Tuning a helical minibinder against a pentatricopeptide repeat protein

The starting design is a 73-residue minibinder that lays two helices against a pentatricopeptide repeat-containing protein from Frankliniella fusca, possibly a single domain of it. No experiment stands behind the structures or binding outcomes here; all are predictions.

The target: MNLGRVSRTVLPNEKRITAPANMPELPLGTKSALKEYESFLAKSDLNLAAVCDYMSSYVRTSVADPERKSANKIPSQLLRNSLAQEMNLEGGNGKIAFRSLKLYKVFQGTLQAAFPDSDLEVADDALRRWLKDAK

The starting binder: SEEIDAQIRFLKAMIRVDRLLAEYARREAAEADSEEERRIEEEMEREAERDYRKNKRRLKRARERRRRERRNQ

In silico complex, binder last:
Amino acid sequence: MNLGRVSRTVLPNEKRITAPANMPELPLGTKSALKEYESFLAKSDLNLAAVCDYMSSYVRTSVADPERKSANKIPSQLLRNSLAQEMNLEGGNGKIAFRSLKLYKVFQGTLQAAFPDSDLEVADDALRRWLKDAK
Amino acid sequence: SEEIDAQIRFLKAMIRVDRLLAEYARREAAEADSEEERRIEEEMEREAERDYRKNKRRLKRARERRRRERRNQ
């Protein structure tokens, strides 16, 4: 364990919204990292809310097709392609079901707050395709 | 305050997410290929319904806090 000292700057100063305290590092690249992050989100609804607030910084509302563009951006901030390749939305073919994860609640909660009148069909389609296309 | 208003917006969003998740699980249970898959989907539906009720209670409390704050202004 080489993490007994915390003296270095982890996050850039340029962000308007900073990461929640004690949040494990994103994006996630391994199943082990995924399990740790899911435990962090499950530990408290405050953690879930804080991550949704952090992800809101990636939502774009003053662009064309804002729901789709936001839905493509958020997964890239959550998952490296190496881990995304182990997933699909529904969990078929022995893959991890993204819809069963707390990260899916992060995805949907962030976008529902930004687009309150949406049924998120565009967002879910974009997510399904993003996961399918991960290499 | 802006904090309370943001909390109310978030809780409204999570309540809608909880409804969508319950509906999704219900559809998946109806289309399940096995009893085990159906049982898993039904448990996911029940979890979403519990979260829905929890978030409804939180929303009620947040709205009461906002009314109190506005009265004190």

On the binder's first helix, Phe10 rests on target Ala49 and Cys52, while Ala13 and Val17 meet the target helix around Gln112. Salt bridges join binder Asp18 and Asp51 to target Lys105, Glu41 to target Arg99, and Lys54 and Arg58 to target Asp45. Each step makes one or more swaps in the parent sequence, the best design up to that point.

1. Would R58S be preferred over the parent sequence for engaging the target? Yes, it is predicted to bind far better. On the second helix, Ser58 replaces arginine's salt bridge to target Asp45 with a hydrogen bond. The pose shifts, bringing binder Glu3, Ala6 and Gln7 onto target Ile17 and ending a like-charge approach between binder Glu28 and target Glu90. The shorter side chain may let the binder settle more comfortably. Ser58 is carried forward.

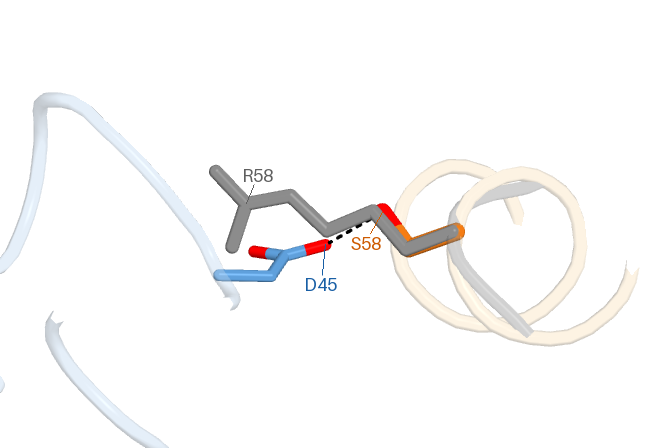
R58S beside target Asp45, with the old binder laid onto the new pose, the old side chain gray, the new one orange and the target blue. Here and below, any dashes link polar atoms that lie close in one sampled model; only those that persist from model to model count as bonds in the text.

2. Is it true that F10Y would leave binding unaffected? No, predicted binding drops sharply. Tyr10 covers the same target residues as phenylalanine (Ala49, Cys52, Asp53 and Ala113), but the pose shifts and the binder's first turns leave target Ile17. In this setting, the added hydroxyl may be hard to accommodate without moving the helix.

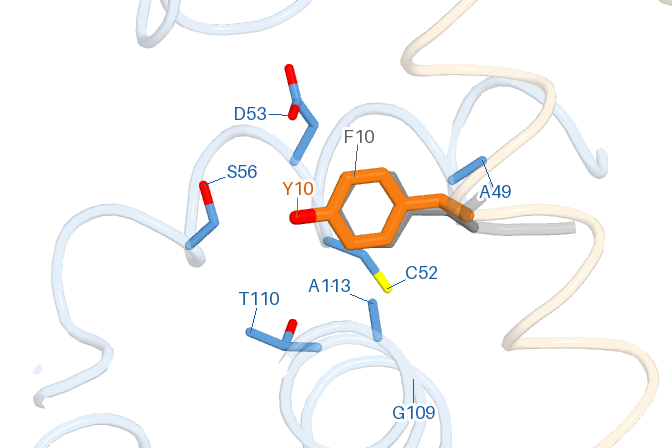
F10Y among target Ala49, Cys52, Asp53 and Ala113.

3. Is E3S going to bind the target worse? Yes, the prediction is worse. Near the start of the first helix, Glu3 lies against target Ile17, whereas serine only grazes that loop. Binder Arg9 gains a salt bridge to target Glu14, but this apparently cannot make up for the shorter reach at position 3.

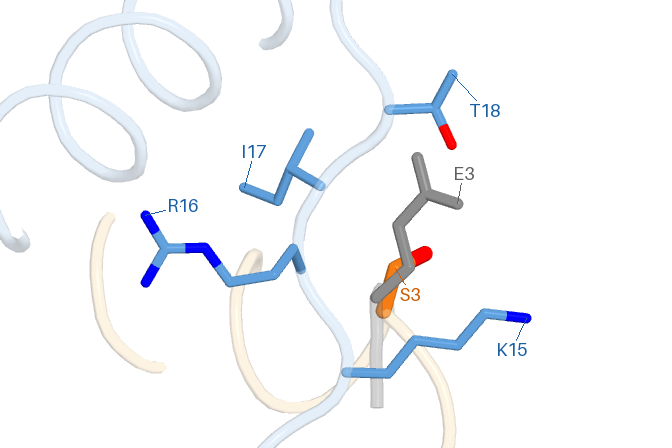
E3S near target Lys15, Arg16 and Ile17.

4. If E2Q+V17T+Y24F+E41D were adopted, would it be worth keeping? No, modelled binding declines steeply, and the binder docks differently. Position 17 leaves target Gln108 and Gln112 for Arg99, Phe24 moves to target Ile96 without tyrosine's hydrogen bond to Glu90, and Asp41 pairs with target Lys35 instead of Arg99. Gln2 makes no lasting contact. No single swap can be blamed.

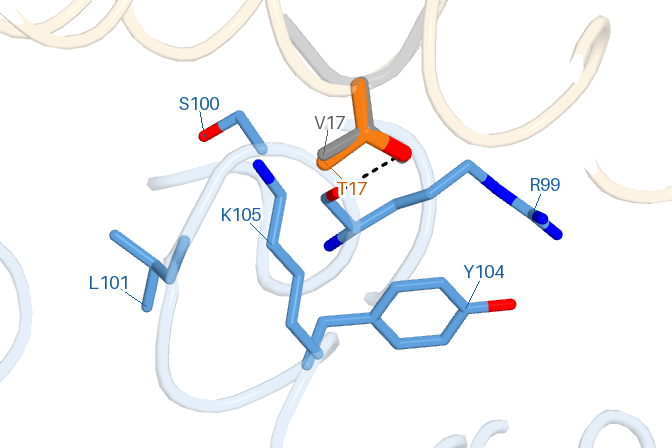
V17T near target Arg99, Tyr104 and Lys105, with the old binder laid onto the new pose.

5. Would F10L be favored over the parent sequence? No, the parent is expected to bind better. Leucine keeps target Ala49 and Asp53 but no longer reaches Cys52 or Ala113. This spot seems to need a ring broad enough to span both target helices.

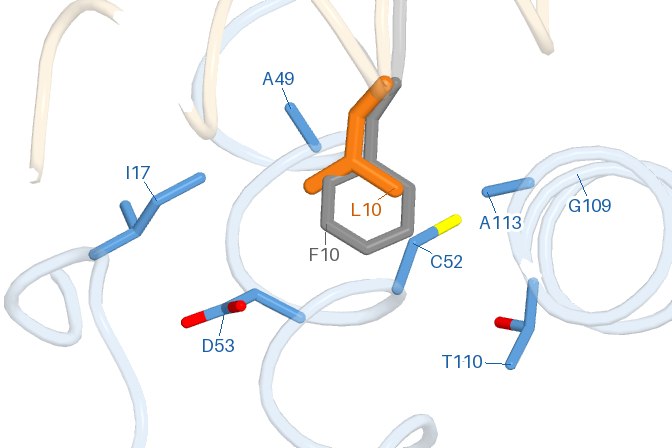
F10L with target Ala49, Cys52, Asp53 and Ala113.

6. Would A13F+D18N+Y24K+S58E leave binding unchanged? No, predicted binding falls a long way, and the variant has no reliable placement. The swaps put a large ring where Ala13 meets target Gln112 and Ala113, neutralize a partner of target Lys105, remove the tyrosine by target Glu90 and Arg99, and set an acid at the position facing target Asp45. Any of these could hurt.

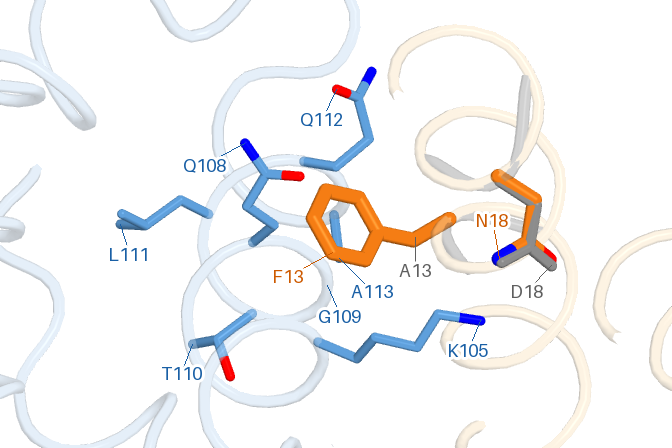
A13F and D18N near target Lys105, Gln112 and Ala113, with the variant laid onto the earlier pose.

7. Is F10Y+M14F+Y24H+A25S going to bind worse? No, it is predicted to bind better. Where Met14 touches target Leu48, Phe14 also covers Ala49, Cys52 and Gly109. Tyr10 adds a hydrogen bond to target Asp53 and a contact with Ile17. His24 gives up the bond to target Glu90 and only brushes Arg99, to which Ser25 now hydrogen-bonds. Fuller packing at position 14 is a plausible contributor, though no swap is isolated. All four are carried forward, including the tyrosine that fares badly alone in step 2.

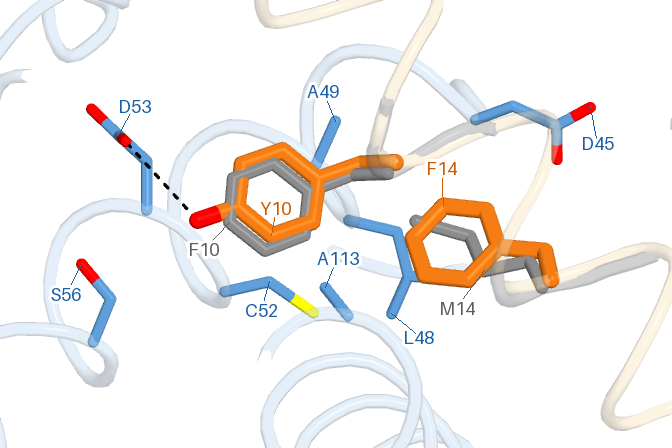
F10Y and M14F against target Leu48, Ala49, Cys52 and Asp53.

8. Would A6G be worth keeping for binding purposes? No, computed binding declines. Ala6 nestles against target Arg16 and Ile17, while glycine hardly meets Ile17, and binder Glu3 and Gln7 lose it too. Glycine offers no side chain for packing and may also loosen the helix.

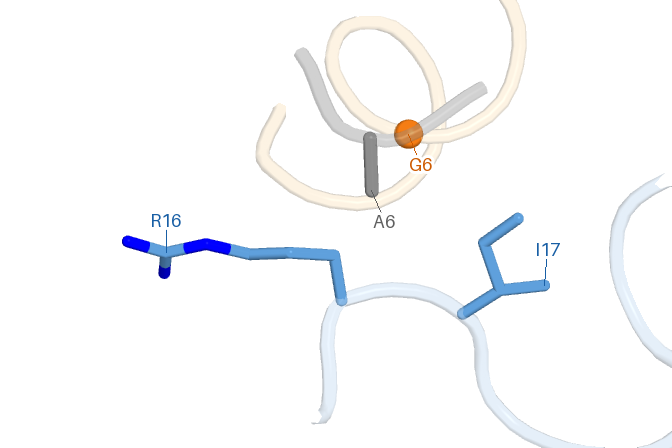
A6G beside target Arg16 and Ile17.

9. Would R9E be preferred for engaging the target? No, the parent sequence is predicted to bind far better. Binder Arg9 sits near target Arg16, so reversing its charge looks attractive, yet the variant finds no dependable pose. That contact does not explain the result; perhaps nearby target acids such as Asp53 matter more.

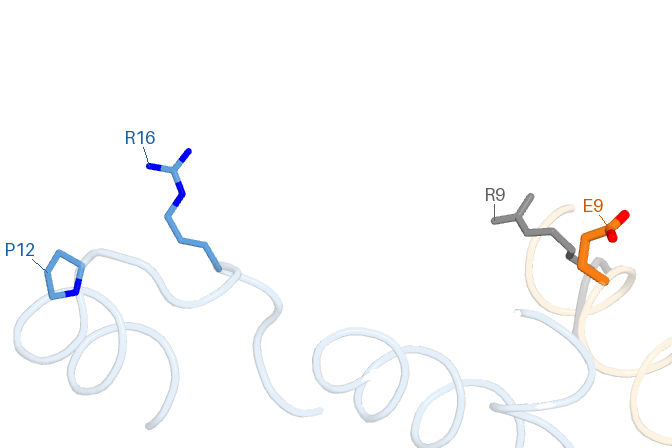
R9E near target Pro12 and Arg16.

10. Is it true that V17L would make no difference? No, predicted binding drops. Leucine meets the same target Gln108 and Gln112 as valine. Elsewhere, binder Arg9 gains a salt bridge to target Asp53 and the two central rings pick up contacts, but the first turns lose target Ile17. The longer side chain may nudge the helix, though the contacts give no clear cause.

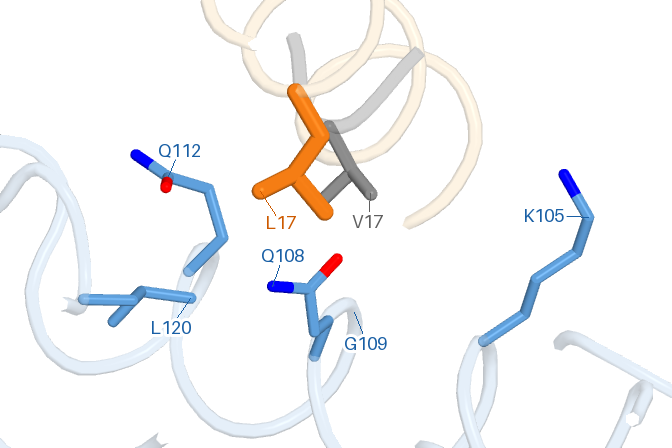
V17L against target Gln108 and Gln112.

11. Is A6I going to bind the target worse? No, better, according to the prediction. Position 6 leaves target Arg16 and Ile17 to lie on Ala49 and Asp53, and binder Tyr10 gains target Gly109. Isoleucine's branched, nonpolar side chain probably extends the central packing along this target helix. Binder Glu3, Gln7 and Tyr10 also let go of target Ile17, so that contact appears dispensable. Ile6 joins the parent sequence.

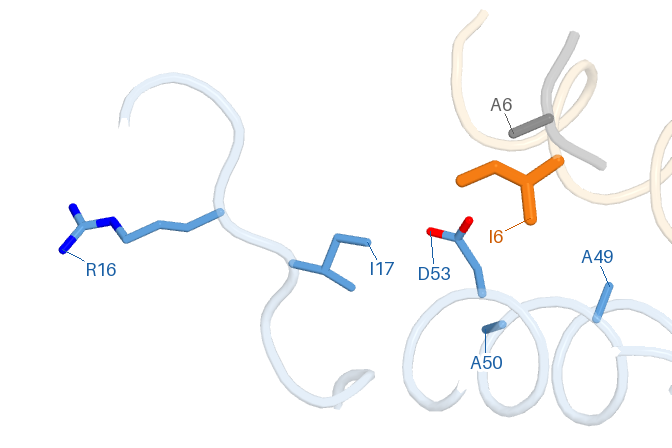
A6I with target Arg16, Ile17, Ala49 and Asp53.

12. If I6F were adopted, would it be worth keeping? No, modelled binding declines sharply. Phe6 retains target Ala49 and Asp53 and adds Ile17, but binder Tyr10 loses target Gly109. Despite other new contacts farther along the helix, the ring may be too bulky for the central residues to seat well.

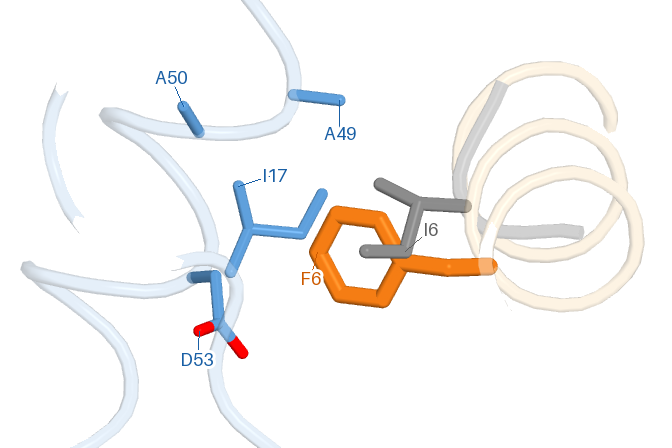
I6F among target Ile17, Ala49 and Asp53.

13. Would Q7L be preferred over the parent sequence? No, neither is predicted to bind better. Leucine keeps the contact with target Leu46 and trades glutamine's hydrogen bond to Asp45 for packing. Binder Lys54 pairs with target Asp45 as Leu11 leaves it. These exchanges seem to cancel, and Gln7 stays.

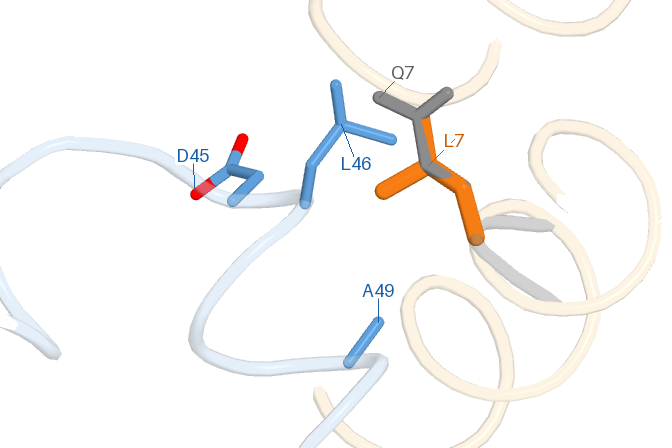
Q7L beside target Asp45 and Leu46.

14. Would E3K leave binding unaffected? Yes, the prediction is essentially unchanged. Glu3 now rests on target Leu46, which lysine only skims. With no salt bridge at stake, charge seems to matter little at this edge, and the parent sequence stands.

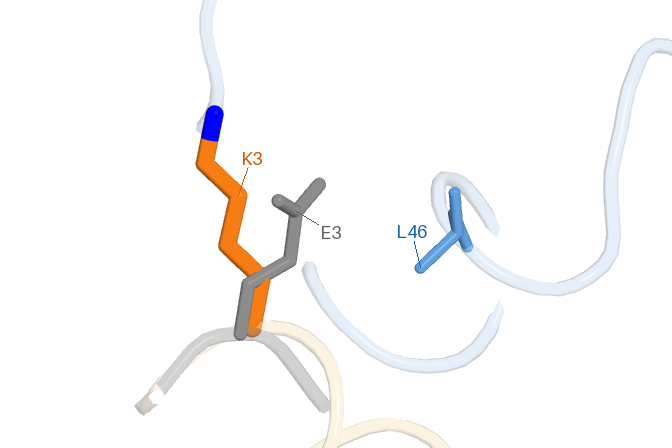
E3K near target Leu46.

15. Is F14Y going to bind worse? Yes, it is predicted to be much worse. Tyr14 keeps target Leu48, Cys52 and Gly109 and reaches Lys105, while binder Leu11 slips off target Asp45. A likely explanation is that the hydroxyl enters a snug, largely nonpolar site without gaining a hydrogen bond.

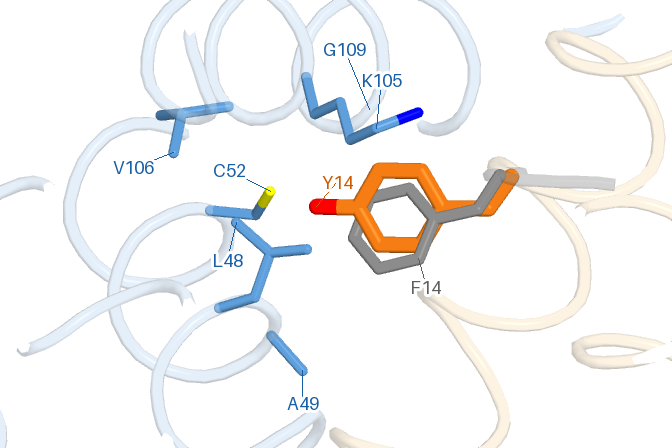
F14Y among target Leu48, Cys52, Lys105 and Gly109.

16. Would A13E+F14I+E41F+D51S be worth adopting? No, computed binding declines steeply, with no trustworthy pose. The set puts a charge where Ala13 fits against target Gly109, Gln112 and Ala113, removes the ring at position 14, and takes away the acids paired with target Arg99 and Lys105. Their separate costs cannot be told apart.

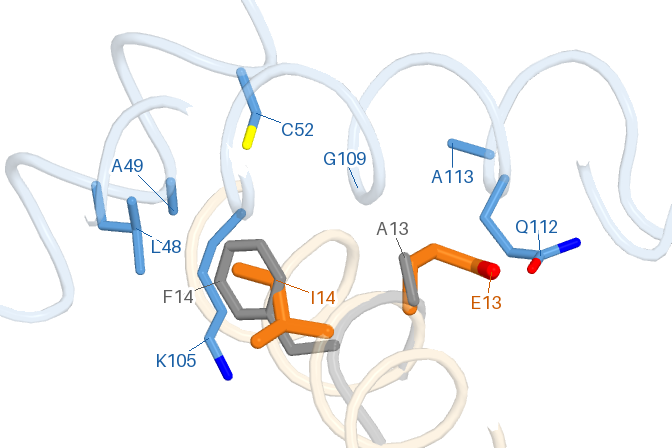
F14I and A13E near target Leu48, Cys52, Gly109 and Ala113.

17. Would Y10F be favored for engaging the target? No, the two are expected to bind about equally. Both rings cover target Ala49, Cys52, Asp53, Gly109 and Ala113, and tyrosine's hydrogen bond to Asp53 is already absent in this parent. Set against step 2, this suggests that the hydroxyl's effect depends on its neighbors. Tyr10 stays.

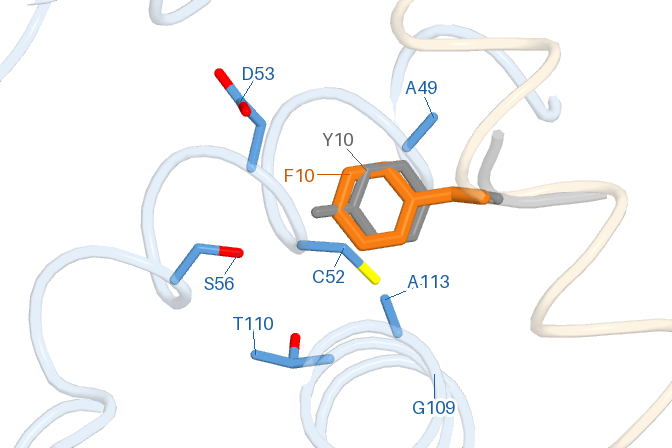
Y10F among target Ala49, Cys52, Asp53, Gly109 and Ala113.

18. Is it true that E3Q+I6V+A13V+F14A would leave binding unaffected? No, predicted binding drops greatly, and the binder cannot be placed with confidence. Besides neutralizing Glu3 by target Leu46, the swaps trim the side chains covering target Ala49 and Leu48 and enlarge the one facing Gly109. Lost packing and crowding are both plausible, but neither is tested alone.

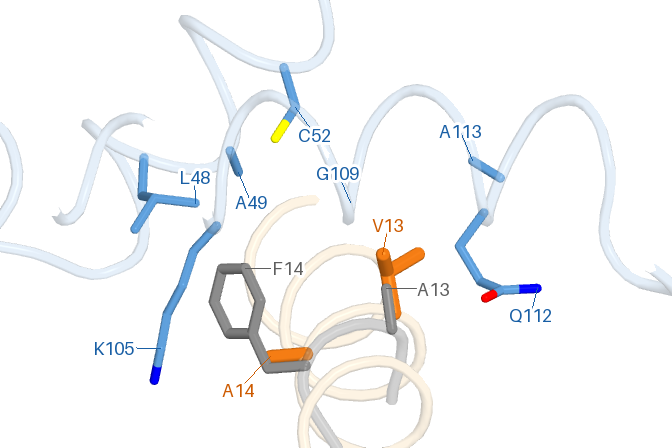
A13V and F14A near target Leu48, Cys52, Gly109 and Ala113.

19. Is R9K going to bind the target worse? No, about equally in the prediction. Arg9 forms a salt bridge with target Asp53, whereas lysine merely brushes Ala113. That bridge seems optional, although step 9 suggests the charge here still matters. Arg9 stays.

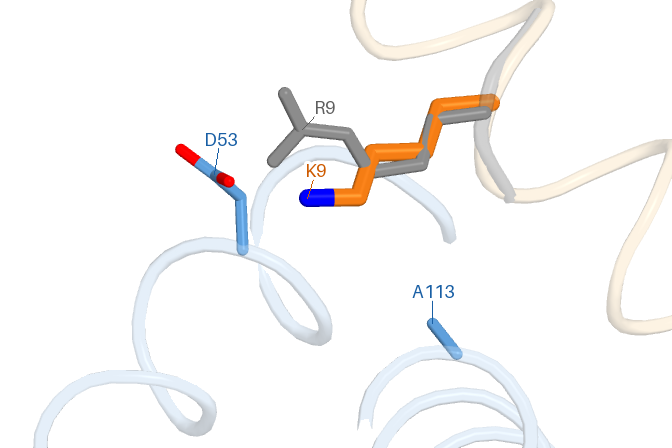
R9K near target Asp53 and Ala113.

The best design overall comes from step 11. It carries A6I+F10Y+M14F+Y24H+A25S+R58S, has a confidently modelled interface, and is predicted to bind far better than the start.

Its sequence: SEEIDIQIRYLKAFIRVDRLLAEHSRREAAEADSEEERRIEEEMEREAERDYRKNKRSLKRARERRRRERRNQ

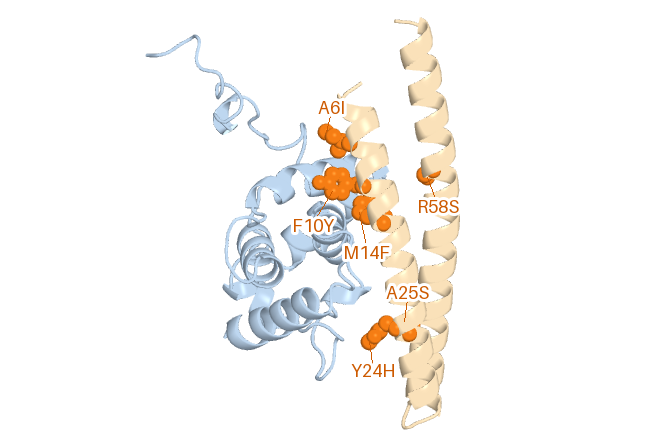
The final complex, with the target pale blue, the binder pale orange and side chains that differ from the start as orange spheres.

For this target, the predictions favor a first helix that packs closely across Leu48, Ala49, Cys52, Asp53, Gly109 and Ala113. On the binder, that means isoleucine at position 6, an aromatic ring at 10, phenylalanine at 14 and valine at 17. Tyrosine matches phenylalanine at 10 only in the later setting. Alanine at 13 looks prudent, though it is only ever replaced alongside other swaps.

Around that core, the predictions favor serine over arginine at binder position 58, facing target Asp45, and arginine or lysine at 9. Binder Asp18, Asp51 and Glu41 keep their salt bridges to target Lys105 and Arg99, without being tested individually, while positions 3 and 7 allow some variety. The swaps to avoid, by these predictions, are serine at 3, glycine or phenylalanine at 6, glutamate at 9, leucine at 10 or 17, and tyrosine at 14.